# Mutating a nanobody against peptidyl-prolyl cis-trans isomerase C

The target is peptidyl-prolyl cis-trans isomerase C from *Pseudomonas alcaligenes*.

Target sequence: MPKAMARHILVKTEAEAAALKKRIAAGEAFDVLAKKYSTCPSGKKGGDLGEVRPGQMVRAVDQVIFKKPLREVHGPVKTQFGYHLIQVFYRE

Starting nanobody, numbered sequentially along the chain: QVQLVESGGGLVQVGGSLRLSCVVSGSIADGYDLGWYRQAPGKRREMVADIKNDGRINYAGSVKGRFTISRDNAKKTSYLQMNNVKPEDTGVYYCRLVHVRIYWGQGTQVTVSS

The predicted pose of the binder on its target:
């Protein structure tokens, strides 16, 4: 059974997500920004999604976690909940 | 952590009625969708009904007109009213919540007897 370890930041607008992505690329800590800005409850834990298996997340997020390169910050990714920045640490 | 607890399952006669409840506990953001799925022995889990955060409702064709989904956001509760039940409605009924992650309850057994 495949599994991954990932984190994310969820914000309301594409512009907010894009701005946060640039701040992360400039060296600001992803987990600090998640705690401050993410609207998902996981934000209180730095955006940590913990262990993820296929089908446990909505499709757009699932596809990033299981198909996109590890360690890079991906996004903005749109879902019905807003816009996500997603980083995958491990995938088997 | 988010937990979903189903209740109200049991034995019901063909043509009868049953009401399932699902209580959501734990920390969850506003804007989540709720739904009910079911699984008969040897079959895949299938959608029965869902009710979106914005109030939109969808039913599987096999239950349309017989089942009604509703939600009470103050109580963090989803309901499935099952009327005019048929033998093919027998199965384990699972509550589903979606907010980025998909959450499932443990399930409640519904058995339709003739």
């Amino acid at each position: 059974m495949p599994k991954a370890m990932a984190r994310h930041i969820l914000v309301k607008t594409e512009a907010e997500a894009a701005a946060l992505k640039k701040r992360i690329a400039a060296g600001e800590a992803f987990d600090v920004l998640a705690k401050k800005y993410s609207t998902c409850p996981s934000g209180k834990k730095g955006g940590d999604l913990g262990e993820v298996r296929p089908g446990q997340m909505v499709r757009a997020v699932d596809q990033v976690i299981f198909k996109k390169p590890l360690r890079e910050v991906h996004g903005p990714v749109k879902t019905q909940f807003g816009y996500h920045l997603i980083q995958v640490f491990y995938r088997e | 952590q988010v937990q979903l607890v189903e209740s109200g399952g049991g034995l019901v006669q063909v043509g009868g009625s049953l009401r399932l409840s699902c209580v959501v506990s734990g920390s969850i953001a506003d804007g989540y969708d709720l739904g009910w799925y079911r699984q008969a022995p040897g079959k895949r889990r299938e959608m029965v009904a869902d009710i979106k955060n914005d109030g939109r409702i969808n039913y599987a064709g096999s239950v349309k007109g017989r089942f009604t989904i509703s939600r009470d956001n103050a109580k963090k509760t989803s309901y499935l009213q099952m009327n005019n039940v048929k033998p093919e409605d027998t199965g384990v009924y699972y509550c589903r919540l979606v907010h980025v992650r998909i959450y499932w309850g443990q399930g409640t057994q519904v058995t339709v007897s003739s």

All structures and binding effects described here are computed predictions, not experimental observations.

## Step 1: D33M, V100I, R101Q

Relative to the running best, initially the starting nanobody, D33M, V100I and R101Q are predicted to weaken the association greatly. In the parent, CDR1 residue D33 hydrogen-bonds to target Q80. In CDR3, V100 rests against target H8, F81 and H84 and pairs backbones with target V58, while R101 hydrogen-bonds to target Q56 and the L49 backbone and lies against M57. The variant cannot be placed reliably, so its contacts are unknown.

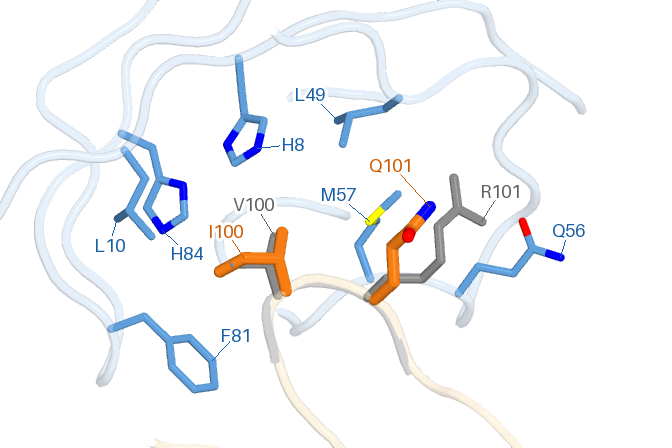
V100I and R101Q near target H8, Q56, M57 and F81, with old side chains gray, new ones orange and target residues blue. In every panel, a dashed line is a polar contact in that particular model; the description keeps to bonds found in a majority of the models.

## Step 2: A29T, D33F, V98I

A29T, D33F and V98I are likely a setback. In CDR1, T29 loses alanine's contact with target P41, and F33 trades a hydrogen bond for packing against target Q80 and F81. In CDR3, I98 still meets target F81, but V100 loses it. Binder I28 gains target P41, and binder H99 and V100 gain target C40, apparently without making up the loss.

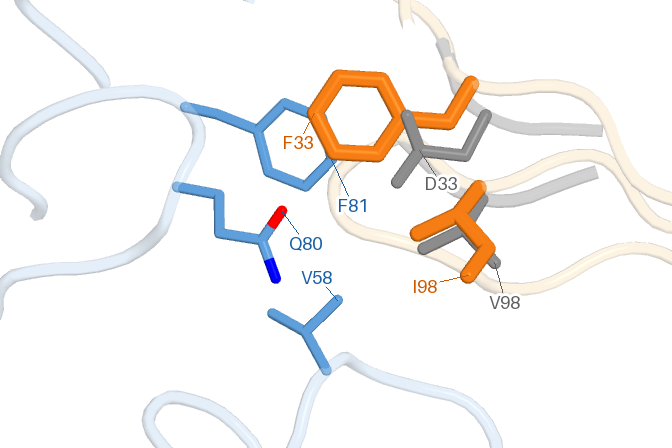
D33F and V98I with target V58, Q80 and F81.

## Step 3: G31F, R101Q, I102T

Versus the running best, the G31F, R101Q, I102T variant is probably a much weaker binder. G31 in CDR1 only grazed target F81, whereas I102 in CDR3 paired backbones with target Q56 and nestled against Q56 and M57. No dependable binding geometry emerges. Glutamine lacks arginine's reach and charge, and threonine offers less nonpolar surface than isoleucine, so either may contribute.

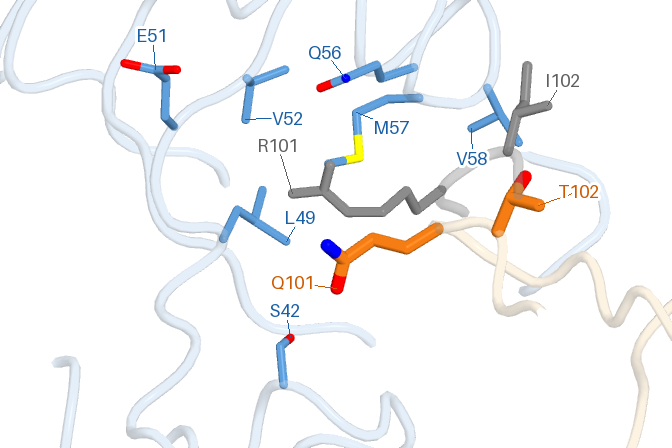
R101Q and I102T near target L49, Q56 and M57.

## Step 4: D33Q, I102P

The predicted change in binding for D33Q with I102P is a large decrease, and the variant's placement is uncertain. Proline has no backbone NH and restricts the chain, which could disrupt the pairing with target Q56. Glutamine also removes the charge from the binder's partner for target Q80.

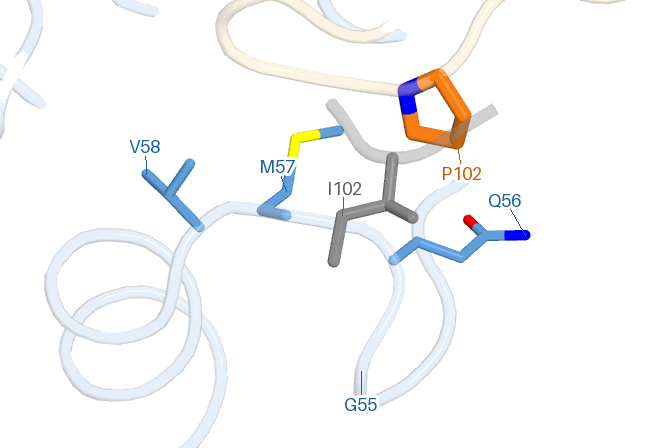
I102P beside target G55, Q56, M57 and V58.

## Step 5: G31N, N53D, N58I

Relative to the running best, G31N, N53D and N58I are predicted to strengthen the association, and all are carried forward. N31 brushes target F81 as glycine did, and CDR2 positions 53 and 58 make no lasting target contact before or after. Binder H99 gains contact with target C40. The mutated residues' own contacts do not explain the improvement.

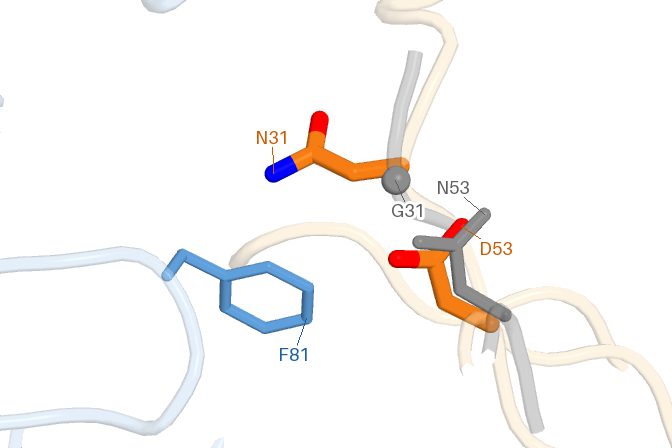
G31N and N53D, shown with target F81.

## Step 6: D33S, R101D, I102Q

D33S, R101D and I102Q are likely a setback, and the nanobody adopts a different binding geometry. S33 lies against target Q56 instead of bonding to Q80. D101 hydrogen-bonds to target H8 and S42 and touches C40, while Q102 bonds to the target D48 backbone and meets L49. These new bonds appear not to compensate for abandoning target Q56 and M57 with CDR3.

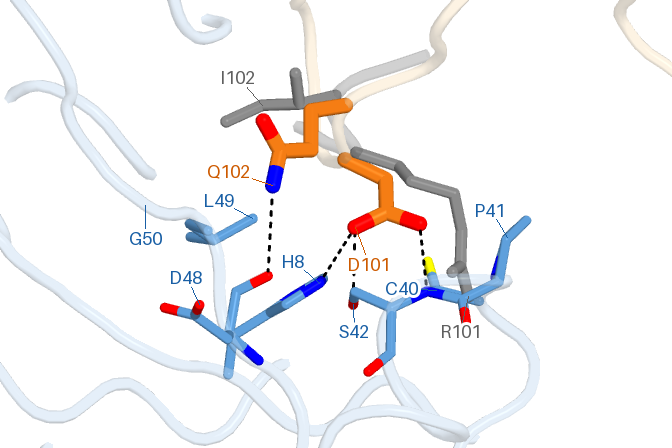
R101D and I102Q near target H8, S42, D48 and L49, with the old binder laid onto the new pose.

## Step 7: D33P, I102F

Versus the running best, the D33P, I102F variant is probably a far weaker binder. It has no trustworthy placement. Proline's side chain cannot hydrogen-bond to target Q80, and a rigid phenyl ring may fit poorly where isoleucine lay against target Q56 and M57.

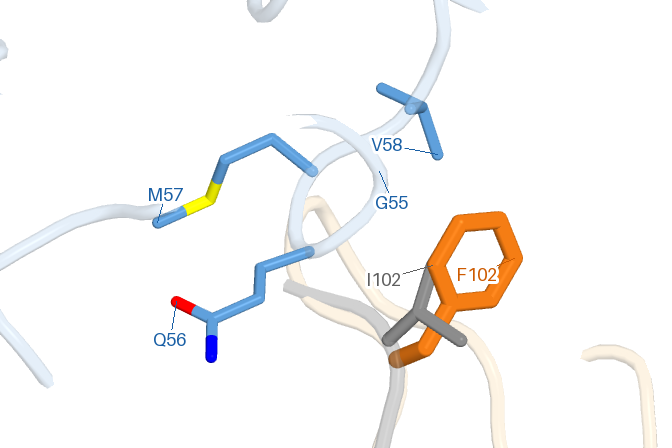
I102F beside target Q56, M57 and V58.

## Step 8: S27N, A29L, I102L

For S27N, A29L and I102L, computed binding falls sharply. In CDR1, position 27 goes from skimming target P41 to resting on K44, and L29 loses target P41 while binder I28 picks it up. L102 keeps isoleucine's backbone pairing and its contacts with target Q56 and M57. These modest shifts do not account for so large a loss.

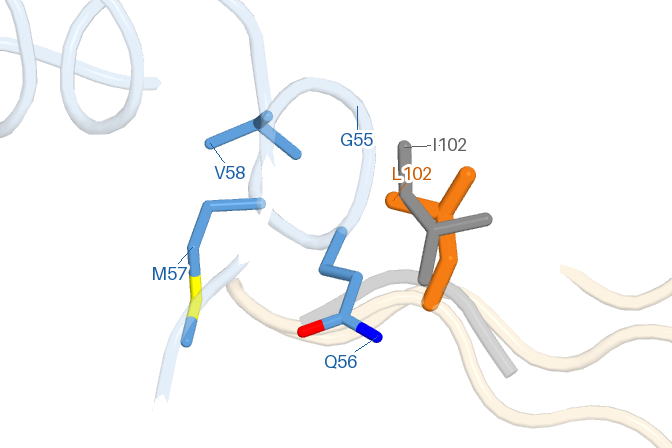
I102L with target G55, Q56, M57 and V58.

## Step 9: S27V, N31D

Relative to the running best, S27V and N31D are predicted to strengthen the association, and both are kept. V27 sits against target P41, which serine only skimmed, a natural match between nonpolar groups. D31 still grazes target F81 and now also K12, whose positive charge may attract it. Either mutation could supply the gain.

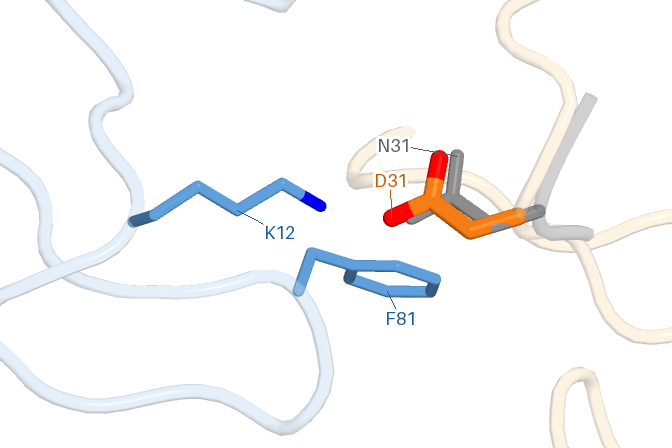
N31D with target K12 and F81.

## Step 10: A29V, D33N

A29V with D33N is likely a setback. A29, by now only brushing target T39 and P41, gives way to a valine with no lasting contact, while binder I102 gains target V58. N33 retains the hydrogen bond to target Q80. A neutral amide may accept that bond less strongly than a carboxylate, although this step does not isolate the effect.

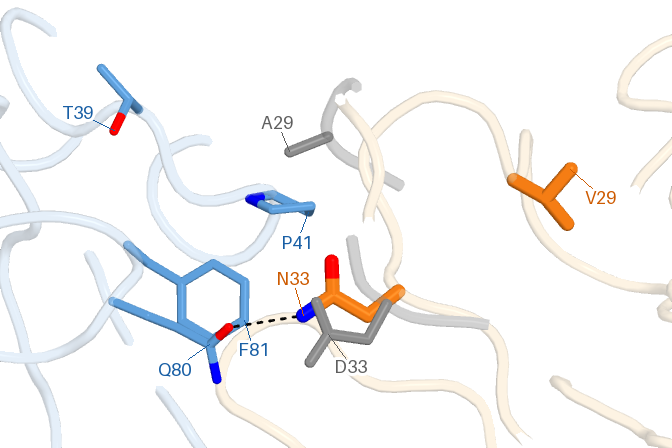
D33N and A29V with target T39, P41, Q80 and F81.

## Step 11: D33H, V100M, I102M

Versus the running best, the D33H, V100M, I102M variant is probably much the weaker binder. Its position on the target is unresolved. Flexible methionines replace the β-branched residues that paired backbones with target V58 and Q56, possibly loosening that extended stretch of CDR3. Histidine also displaces the acid facing target Q80.

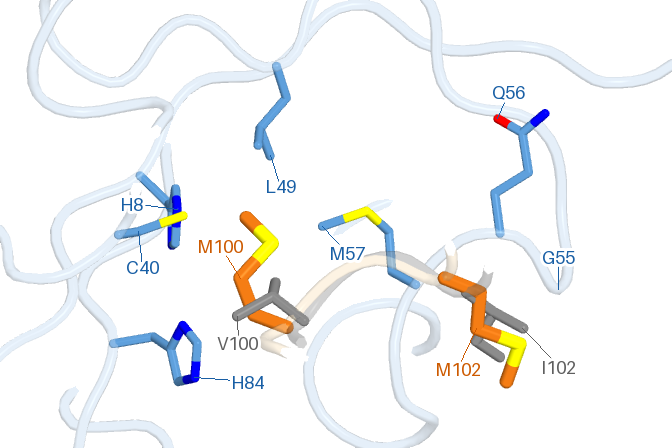
V100M and I102M near target H8, Q56, M57 and H84.

## Step 12: I28Y, Y32L, V98D

The expected effect of I28Y, Y32L and V98D is a large drop in binding, with no reliable model of the complex. In CDR1, I28 and Y32 only lightly touched target P41 and F81, respectively. V98 lay directly against target F81, and a charged aspartate is a plausible liability beside that nonpolar ring.

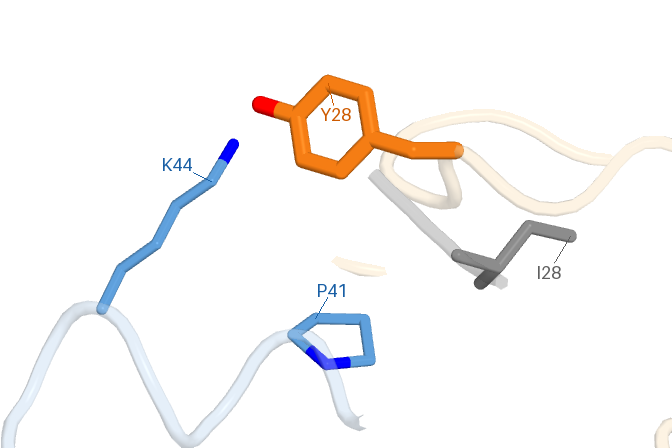
I28Y near target P41 and K44, with the variant laid onto the earlier design's pose.

## Step 13: A29I, D31G, R101N

Relative to the running best, A29I, D31G and R101N are predicted to weaken the association severely. No credible placement results. The two CDR1 positions made only glancing contacts, so suspicion falls on R101N: asparagine is probably too short to bridge target L49 and Q56 while lying against M57.

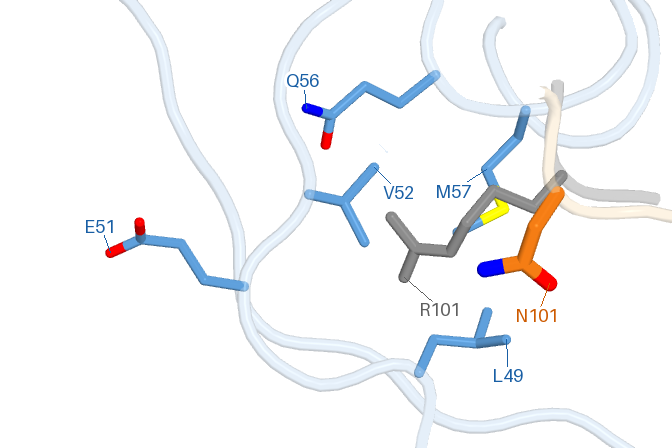
R101N near target L49, Q56 and M57.

## Step 14: K52I, H99L

K52I with H99L is likely a major setback. In CDR2, I52 just reaches target Q80, where lysine had no lasting contact. In CDR3, L99 keeps target F81 but exchanges C40 for P41. Histidine's flat ring may suit the space between target C40 and F81 better, though losing the lysine could also matter.

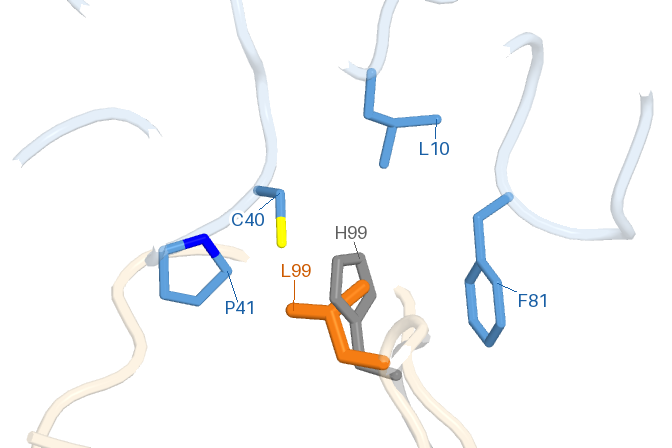
H99L among target L10, C40, P41 and F81.

## Step 15: D33K, I102L

Versus the running best, the D33K, I102L variant is probably a far weaker binder. K33 reverses the charge and merely grazes target Q80, losing the hydrogen bond. L102 preserves isoleucine's contacts and adds target V58. The lost bond is the visible defect, but I102L also appeared in the large loss of step 8 and cannot be cleared.

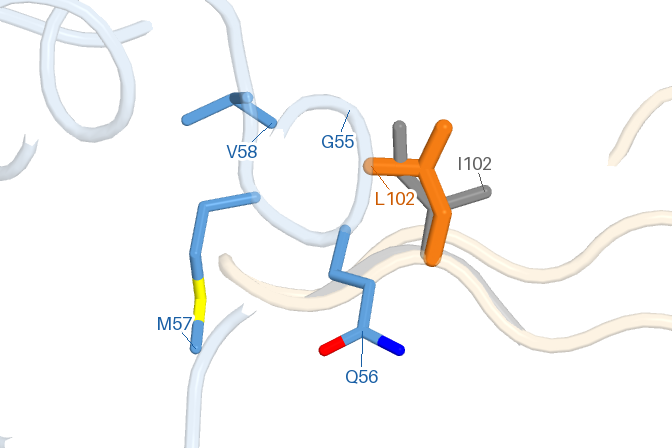
I102L beside target Q56, M57 and V58.

## Step 16: D31I, D33E, K52L

Predicted binding decreases greatly with D31I, D33E and K52L. I31 still brushes target F81 but no longer K12, and position 52 remains without steady contact. E33 keeps the hydrogen bond to target Q80, yet binder V100 loses target F81. Glutamate's extra length may shift the neighboring packing, but the cause is not isolated.

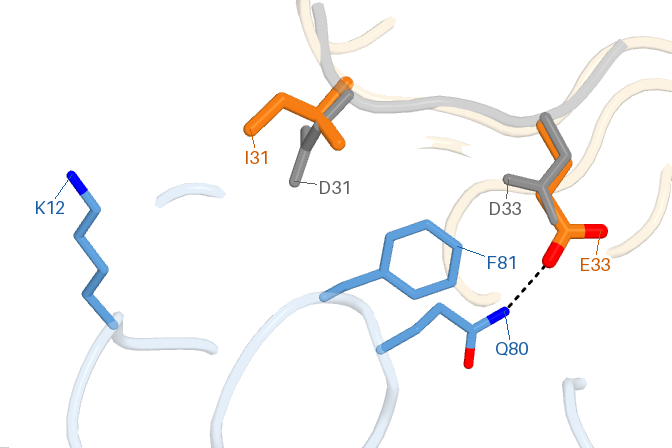
D33E and D31I with target K12, Q80 and F81.

## Step 17: V27M, A29V, D53Q

Relative to the running best, V27M, A29V and D53Q are predicted to strengthen the association, and all are kept. M27 eases away from target P41 as V29 settles against it, and binder I28 engages target P41 and K44. D53, which in the running best has come to hydrogen-bond with target Q80, becomes a glutamine that bonds to that residue's backbone. Its amide can donate to a carbonyl, as a carboxylate cannot. A29V made no steady contact in step 10, so its fit seems to depend on the accompanying residues.

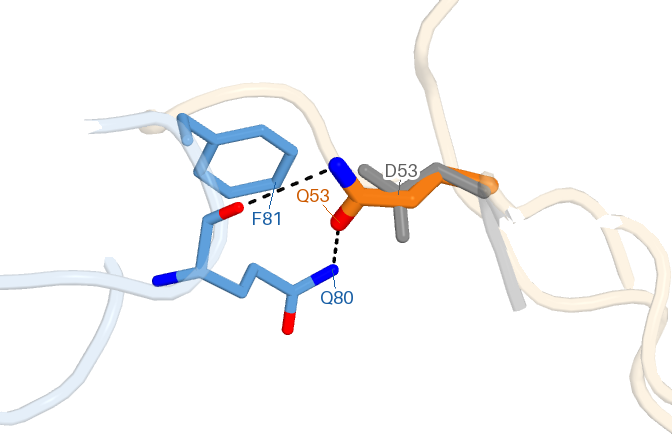
D53Q with target Q80 and F81.

## The resulting design

The best design overall comes from step 17 and differs from the start by S27M, A29V, G31D, N53Q and N58I. It is predicted to bind far better than the starting nanobody, with a confidently modelled interface.

Final sequence: QVQLVESGGGLVQVGGSLRLSCVVSGMIVDDYDLGWYRQAPGKRREMVADIKQDGRIIYAGSVKGRFTISRDNAKKTSYLQMNNVKPEDTGVYYCRLVHVRIYWGQGTQVTVSS

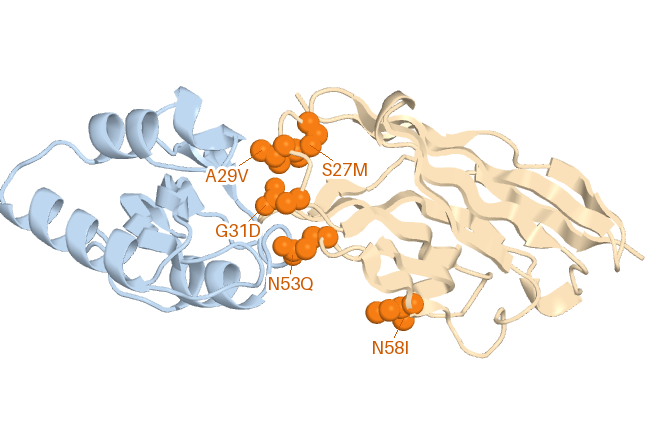
The final complex, with the target pale blue, the binder pale orange and side chains that differ from the start as orange spheres.

## What this target wants

The predictions favor keeping binder residues 98 to 102 of CDR3. Compact, nonpolar V98 and the H99 ring meet target F81, with H99 also reaching target C40. The β-branched V100 and I102 pair backbones with target V58 and Q56, placing their side chains against target H8, F81 and H84 and against Q56 and M57, respectively. Long, hydrogen-bonding R101 links target L49 and Q56. Every variant altering this stretch fares worse, though each carries several mutations.

At target Q80, the predictions favor a short acid at binder position 33, joined in the best design by an amide at 53. Even variants with asparagine or glutamate at 33 lose ground while retaining the hydrogen bond. The gains come from elsewhere in CDR1 and CDR2, and leave nonpolar I28 and V29 against target P41 and an acidic residue at binder position 31.

On this evidence, it is best to avoid replacing binder D33, shortening R101, putting charge at 98, or introducing proline or added bulk into the backbone-paired stretch of CDR3. Hydrophobic replacements for binder K52 also appear only in variants predicted to bind much less well.